Minibinder variants against Fervidobacterium nodosum acylphosphatase

Target, acylphosphatase from Fervidobacterium nodosum: MLEVWKKWNVRGVVQGVGFRHFVKNVARAIGVRGYVKNEDDGSVTIVAGGNDEQIKELFRRIMEGNGWSYISDYDEIDLPKQEYKDFHVEF

Starting binder: QSALERRFARSTEPESRRRVRRLERVVARYEKSLESILAYIPRVREALRSGAPGSARNRRELARLERADVIIQGQLAQKRYELAVARRVLRRFQ

Here is the predicted structure of the unmutated complex.
């Protein structure tokens, strides 16, 4: 399969620290499509689509963080193909 | 009463119950994250004290953890305050 779609829910210090903007900027620079959204329980959801190499790179950058964010735990699931054309912050 | 309490008091009883449950989940999630951060800090400090390879990486990781500790404690304190107010408002219906 040439295209991979993942959904991550990340927890820790992930809201109020510029994390969504960081994820958007990294995803756009790599060429990953999808979105990032703050959840009302303090977590952040990331939906990401691209080839295997792009998805692995995005995940590495997300886990590394922006200097202020810290991921203490996360979930990952595979998704069927999605119809996002770019990467956006979703509210 | 505070501005937050006035805002929450505008809710119906079902809305107030949902708010309390949501805030309980948020607090529990931050508590679990803080527990993880606090458990990891001494492991990184020991690696630095023992002279383990990767000391620059370990110093960066410790700095990240110490910042996260400060930030999450502030976030937790705020959410605990919100939960206390939400519970007080809900008790008025009972």

Nothing was measured; all structures and outcomes below were computed predictions.

1. By the model's reckoning, the R64H variant was a weaker binder than the starting design, which served as the reference. Binder Arg64, on helix 3, had rested against target Tyr70. The variant could not be placed reliably, but the shorter histidine may have covered that ring less well.

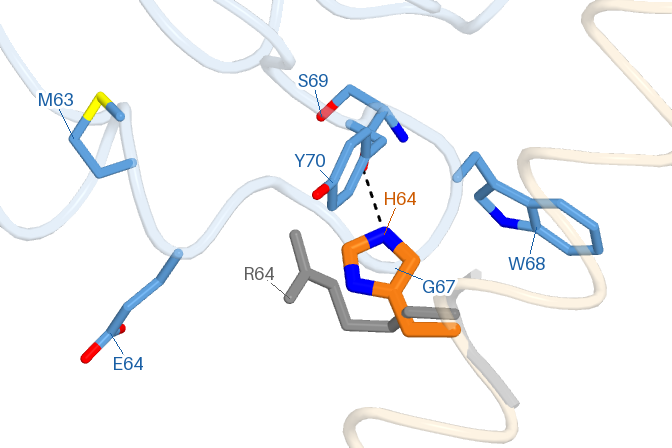
R64H near target Met63, Glu64 and Gly67 to Tyr70, with the old side chain gray, the new one orange and target residues blue. Dashes in these pictures mark polar contacts in a single prediction; the discussion ignores those that don't recur across predictions.

2. The replacement I72L outperformed the reference in the prediction. On binder helix 3, both Ile72 and Leu72 lay against target Val13, so the contacts alone did not explain the gain. Moving the branch farther from the backbone may have improved the hydrophobic fit. This variant became the reference.

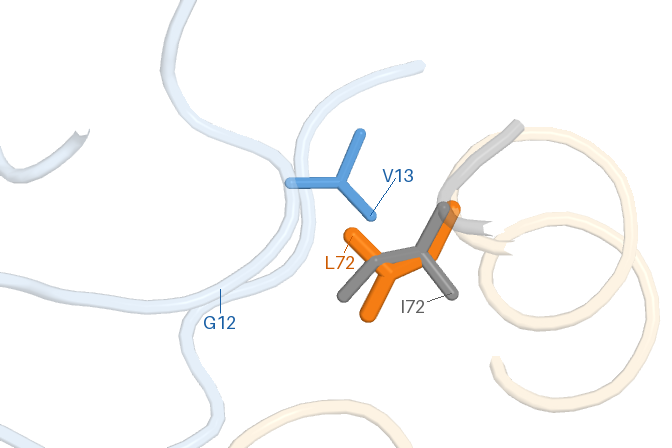
I72L with target Gly12 and Val13.

3. Against this target, the S33H variant was predicted to be a far worse binder than the reference. Binder Ser33, on helix 2, had hydrogen-bonded to target Ser72 and the backbone of target Gly12. No dependable pose emerged with histidine, whose ring probably could not fit where the small hydroxyl had.

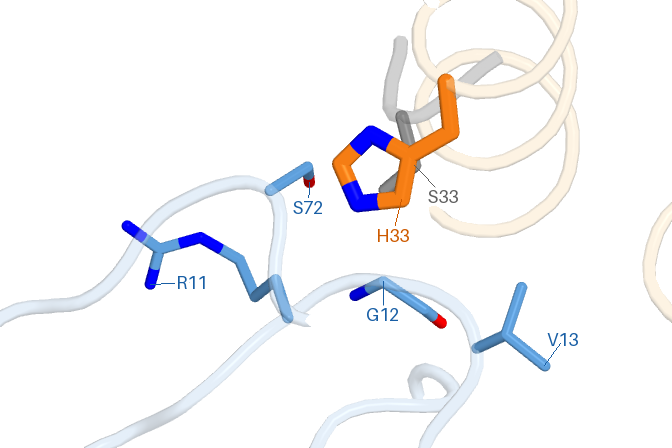
S33H with target Arg11, Gly12, Val13 and Ser72.

4. For I37A, computed binding deteriorated sharply relative to the reference. Binder Ile37, on helix 2, had pressed against target Tyr70. The variant's placement was uncertain, but cutting the side chain to a methyl group presumably removed nonpolar support for the ring.

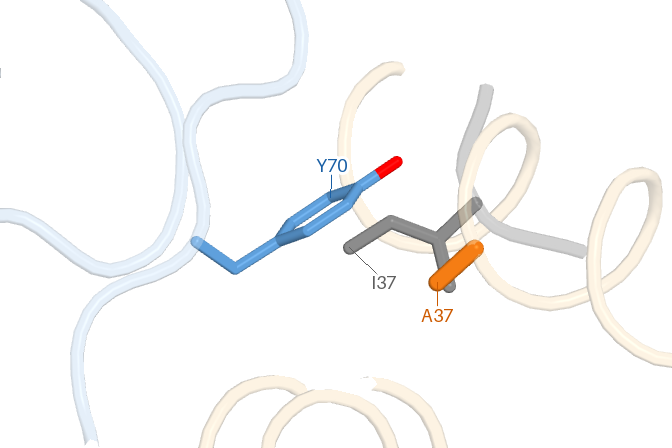
I37A with target Tyr70.

5. With A68L in place, the modelled binder fell far short of the reference. Binder Ala68, on helix 3, had sat against target Tyr70. Contact through a lone methyl group suggested a close approach with little room for leucine, although there was no reliable complex to confirm crowding.

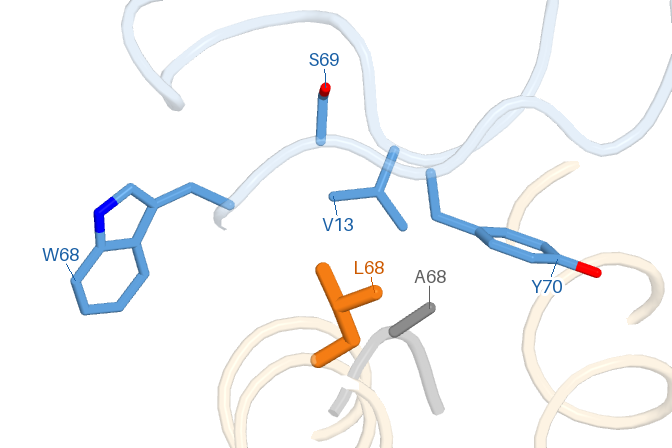
A68L with target Val13, Trp68, Ser69 and Tyr70.

6. The call for I37F was that predicted binding went steeply down. Binder Ile37 had contacted target Tyr70, whereas the phenylalanine variant found no convincing pose. Since alanine had also fared badly, the position seemed to need a particular size and shape, beyond simple hydrophobicity.

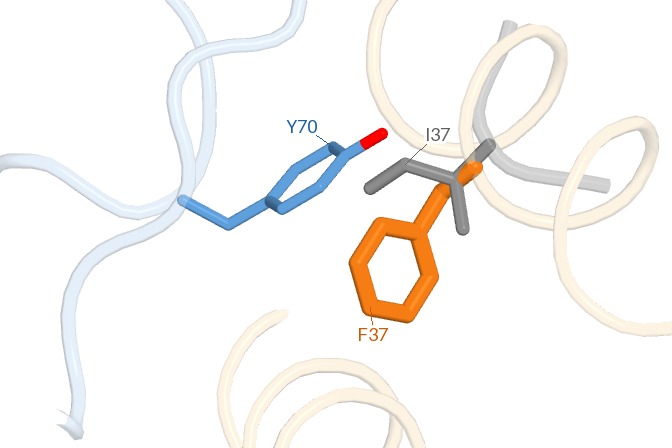
I37F with target Tyr70.

7. The model rated Y40R a stronger binder than the reference. Binder Tyr40, on helix 2, had only grazed target Tyr70, while Arg40 formed a hydrogen bond to it. The long, flexible arginine probably brought a donor to a spot that the rigid ring could not serve. The new reference carried I72L+Y40R.

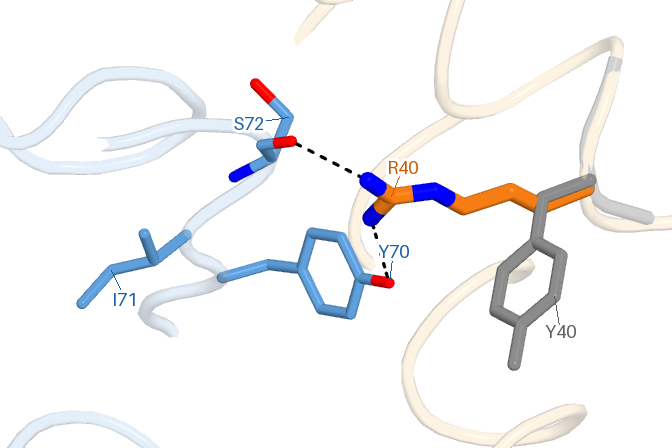
Y40R with target Tyr70, Ile71 and Ser72.

8. The replacement S36I stood above the reference in predicted binding. Binder Ser36, on helix 2, had scarcely reached target Ser72; Ile36 settled against both Ser72 and Asp73 on that target strand. Although these partners were polar, the larger side chain plausibly helped by filling space over them. The reference became I72L+Y40R+S36I.

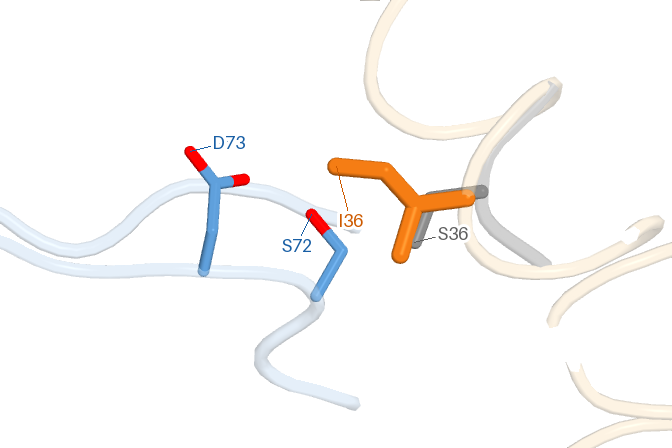
S36I with target Ser72 and Asp73.

9. Toward the target, R64E was modelled as a worse binder than the reference. Binder Arg64 had hydrogen-bonded to the backbone of target Met63 and Glu64 while lying against target Tyr70. The new glutamate only brushed target Glu64 and Tyr70, and binder Glu61 lost its hydrogen bond to that tyrosine. Glutamate cannot donate to backbone carbonyls and, like histidine, lacks arginine's reach, which likely accounted for the decline.

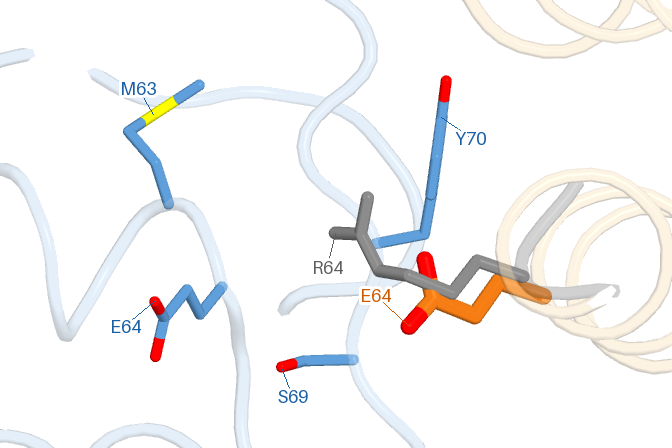
R64E with target Met63, Glu64, Ser69 and Tyr70.

10. For A68I, predicted binding deteriorated greatly from the reference. The contact between binder Ala68 and target Tyr70 gave way to an uncertain complex. Isoleucine branches differently from leucine but also fared very poorly, pointing to bulk as the shared problem.

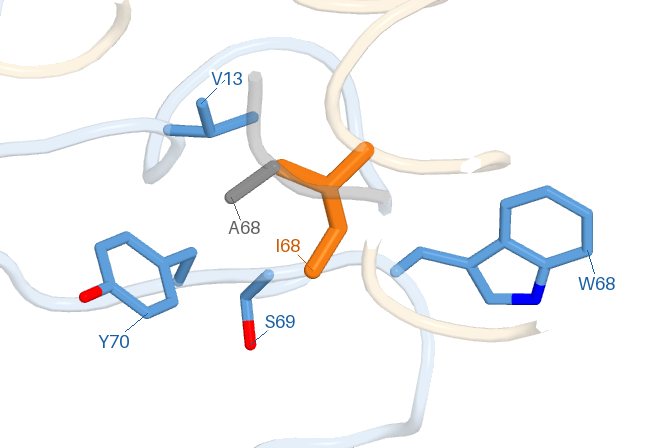
A68I with target Val13, Trp68, Ser69 and Tyr70.

11. With I71Y in place, the binder was expected to underperform the reference. Binder Ile71, on helix 3, had contacted target Val13 and Trp68; Tyr71 kept Val13 but traded Trp68 for Val17. Two hydrogen bonds to the target backbone also disappeared, from binder Arg67 to Gly67 and from binder Gln75 to Gln15. The larger ring may have shifted the helix against these loops.

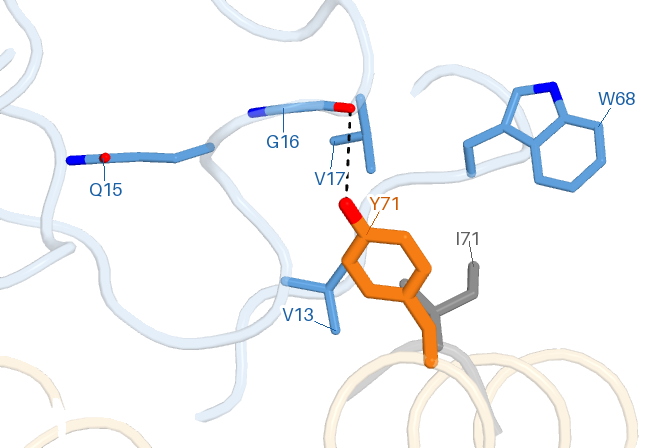
I71Y with target Val13, Gln15, Gly16, Val17 and Trp68.

12. The call for V26R was that computed binding stayed about flat. Binder Val26, on helix 2, had touched target Asp41. Arg26 kept that contact, added target Gly42 and hydrogen-bonded to the backbone of target Asp40. The extra contacts brought no clear gain, perhaps because ordering a flexible side chain offset them, and the replacement was not kept.

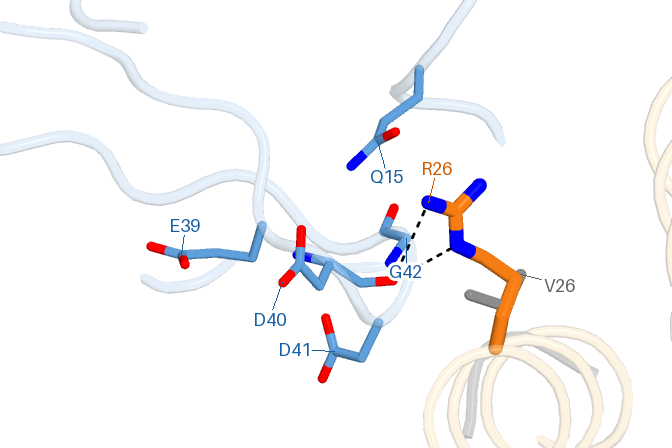
V26R with target Gln15 and Glu39 to Gly42.

13. By the model's estimate, R67T was about as good a binder as the reference. Binder Arg67, on helix 3, had hydrogen-bonded to the backbone of target Gly67 and leaned on target Trp68, whereas Thr67 hardly met either. Those contacts apparently added little on balance. The reference retained Arg67.

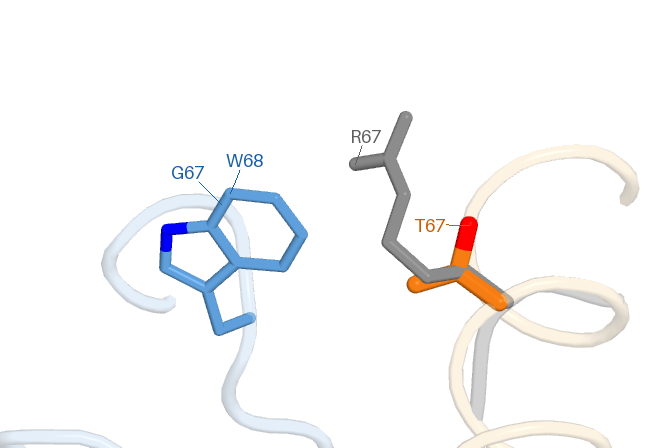
R67T with target Gly67 and Trp68.

14. The replacement R29K roughly matched the reference in the prediction. On binder helix 2, Arg29 and Lys29 each touched target Arg11 and formed a salt bridge with target Asp41. Lysine also packed against Asp41 and avoided the close approach of like charges at Arg11, without evident benefit. The shared salt bridge may have made them interchangeable, and Arg29 stayed.

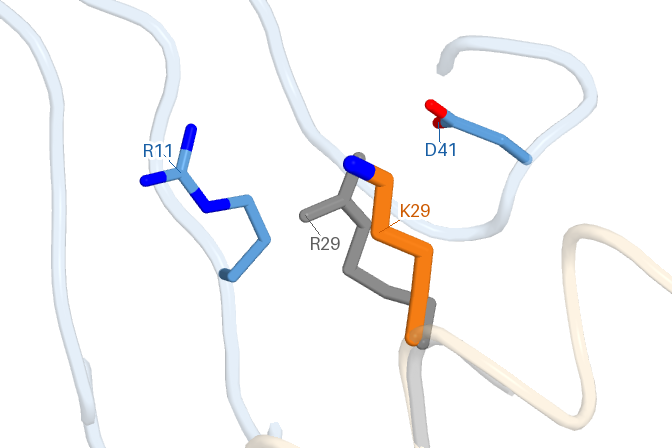
R29K with target Arg11 and Asp41.

15. Against the target, A68W was computed to be a far worse binder than the reference. Binder Ala68 had fitted against target Tyr70, but the tryptophan variant could not be positioned with confidence. Together with leucine and isoleucine, this supported the inference of a tight space.

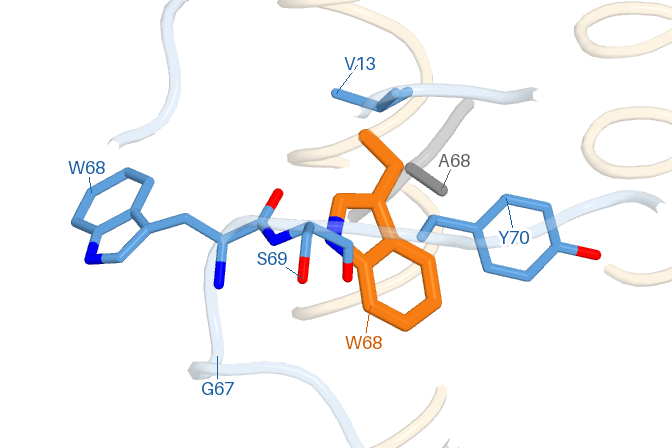
A68W with target Val13 and Gly67 to Tyr70.

16. For L72M, predicted binding remained essentially unchanged from the reference. Binder Met72 preserved the contact that Leu72 had made with target Val13 and also reached target Gly12. Unlike isoleucine, neither residue branches next to the backbone, which may explain why both suited the site. Leu72 was retained.

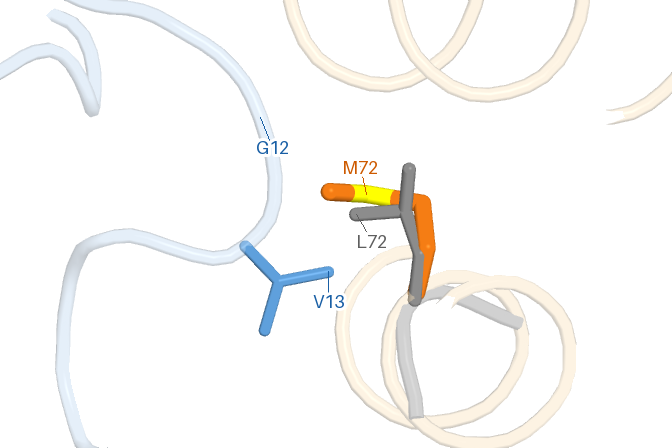
L72M with target Gly12 and Val13.

The best design overall carried S36I+Y40R+I72L, had a confidently modelled interface and was predicted to bind far better than the start: QSALERRFARSTEPESRRRVRRLERVVARYEKSLEIILARIPRVREALRSGAPGSARNRRELARLERADVILQGQLAQKRYELAVARRVLRRFQ

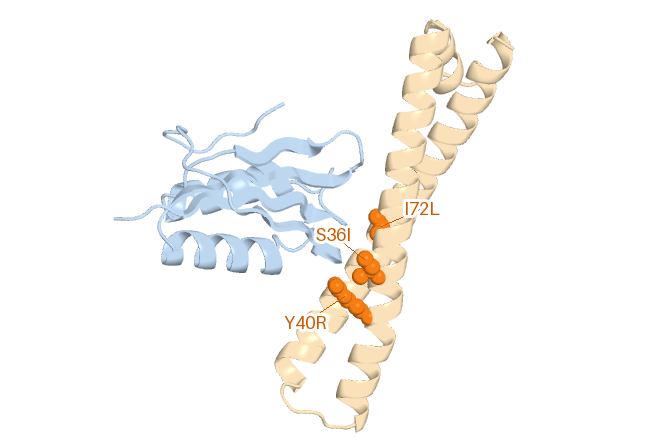
The final complex, with the target pale blue, the binder pale orange and the side chains changed from the start as orange spheres.

The predictions favored a binder whose helices 2 and 3 enclosed target Tyr70. This called for a small alanine at binder position 68, a medium aliphatic isoleucine at 37, and long hydrogen-bond donors, here arginines, at 40 and 64. Binder Glu61 and Leu65 also met the tyrosine but were not varied. Beside target Ser72, the preferred binder residues were a small hydroxyl-bearing serine at 33 and a space-filling isoleucine at 36. Target Val13 was best served by isoleucine at binder position 71 and leucine or methionine at 72.

Binder positions 26, 29 and 67 each tolerated the one replacement tried, so gaining or losing a contact did not always alter predicted binding. The predictions weighed most heavily against bulk at binder position 68, histidine at 33, and alanine or phenylalanine at 37, and also against histidine or glutamate at 64 and tyrosine at 71.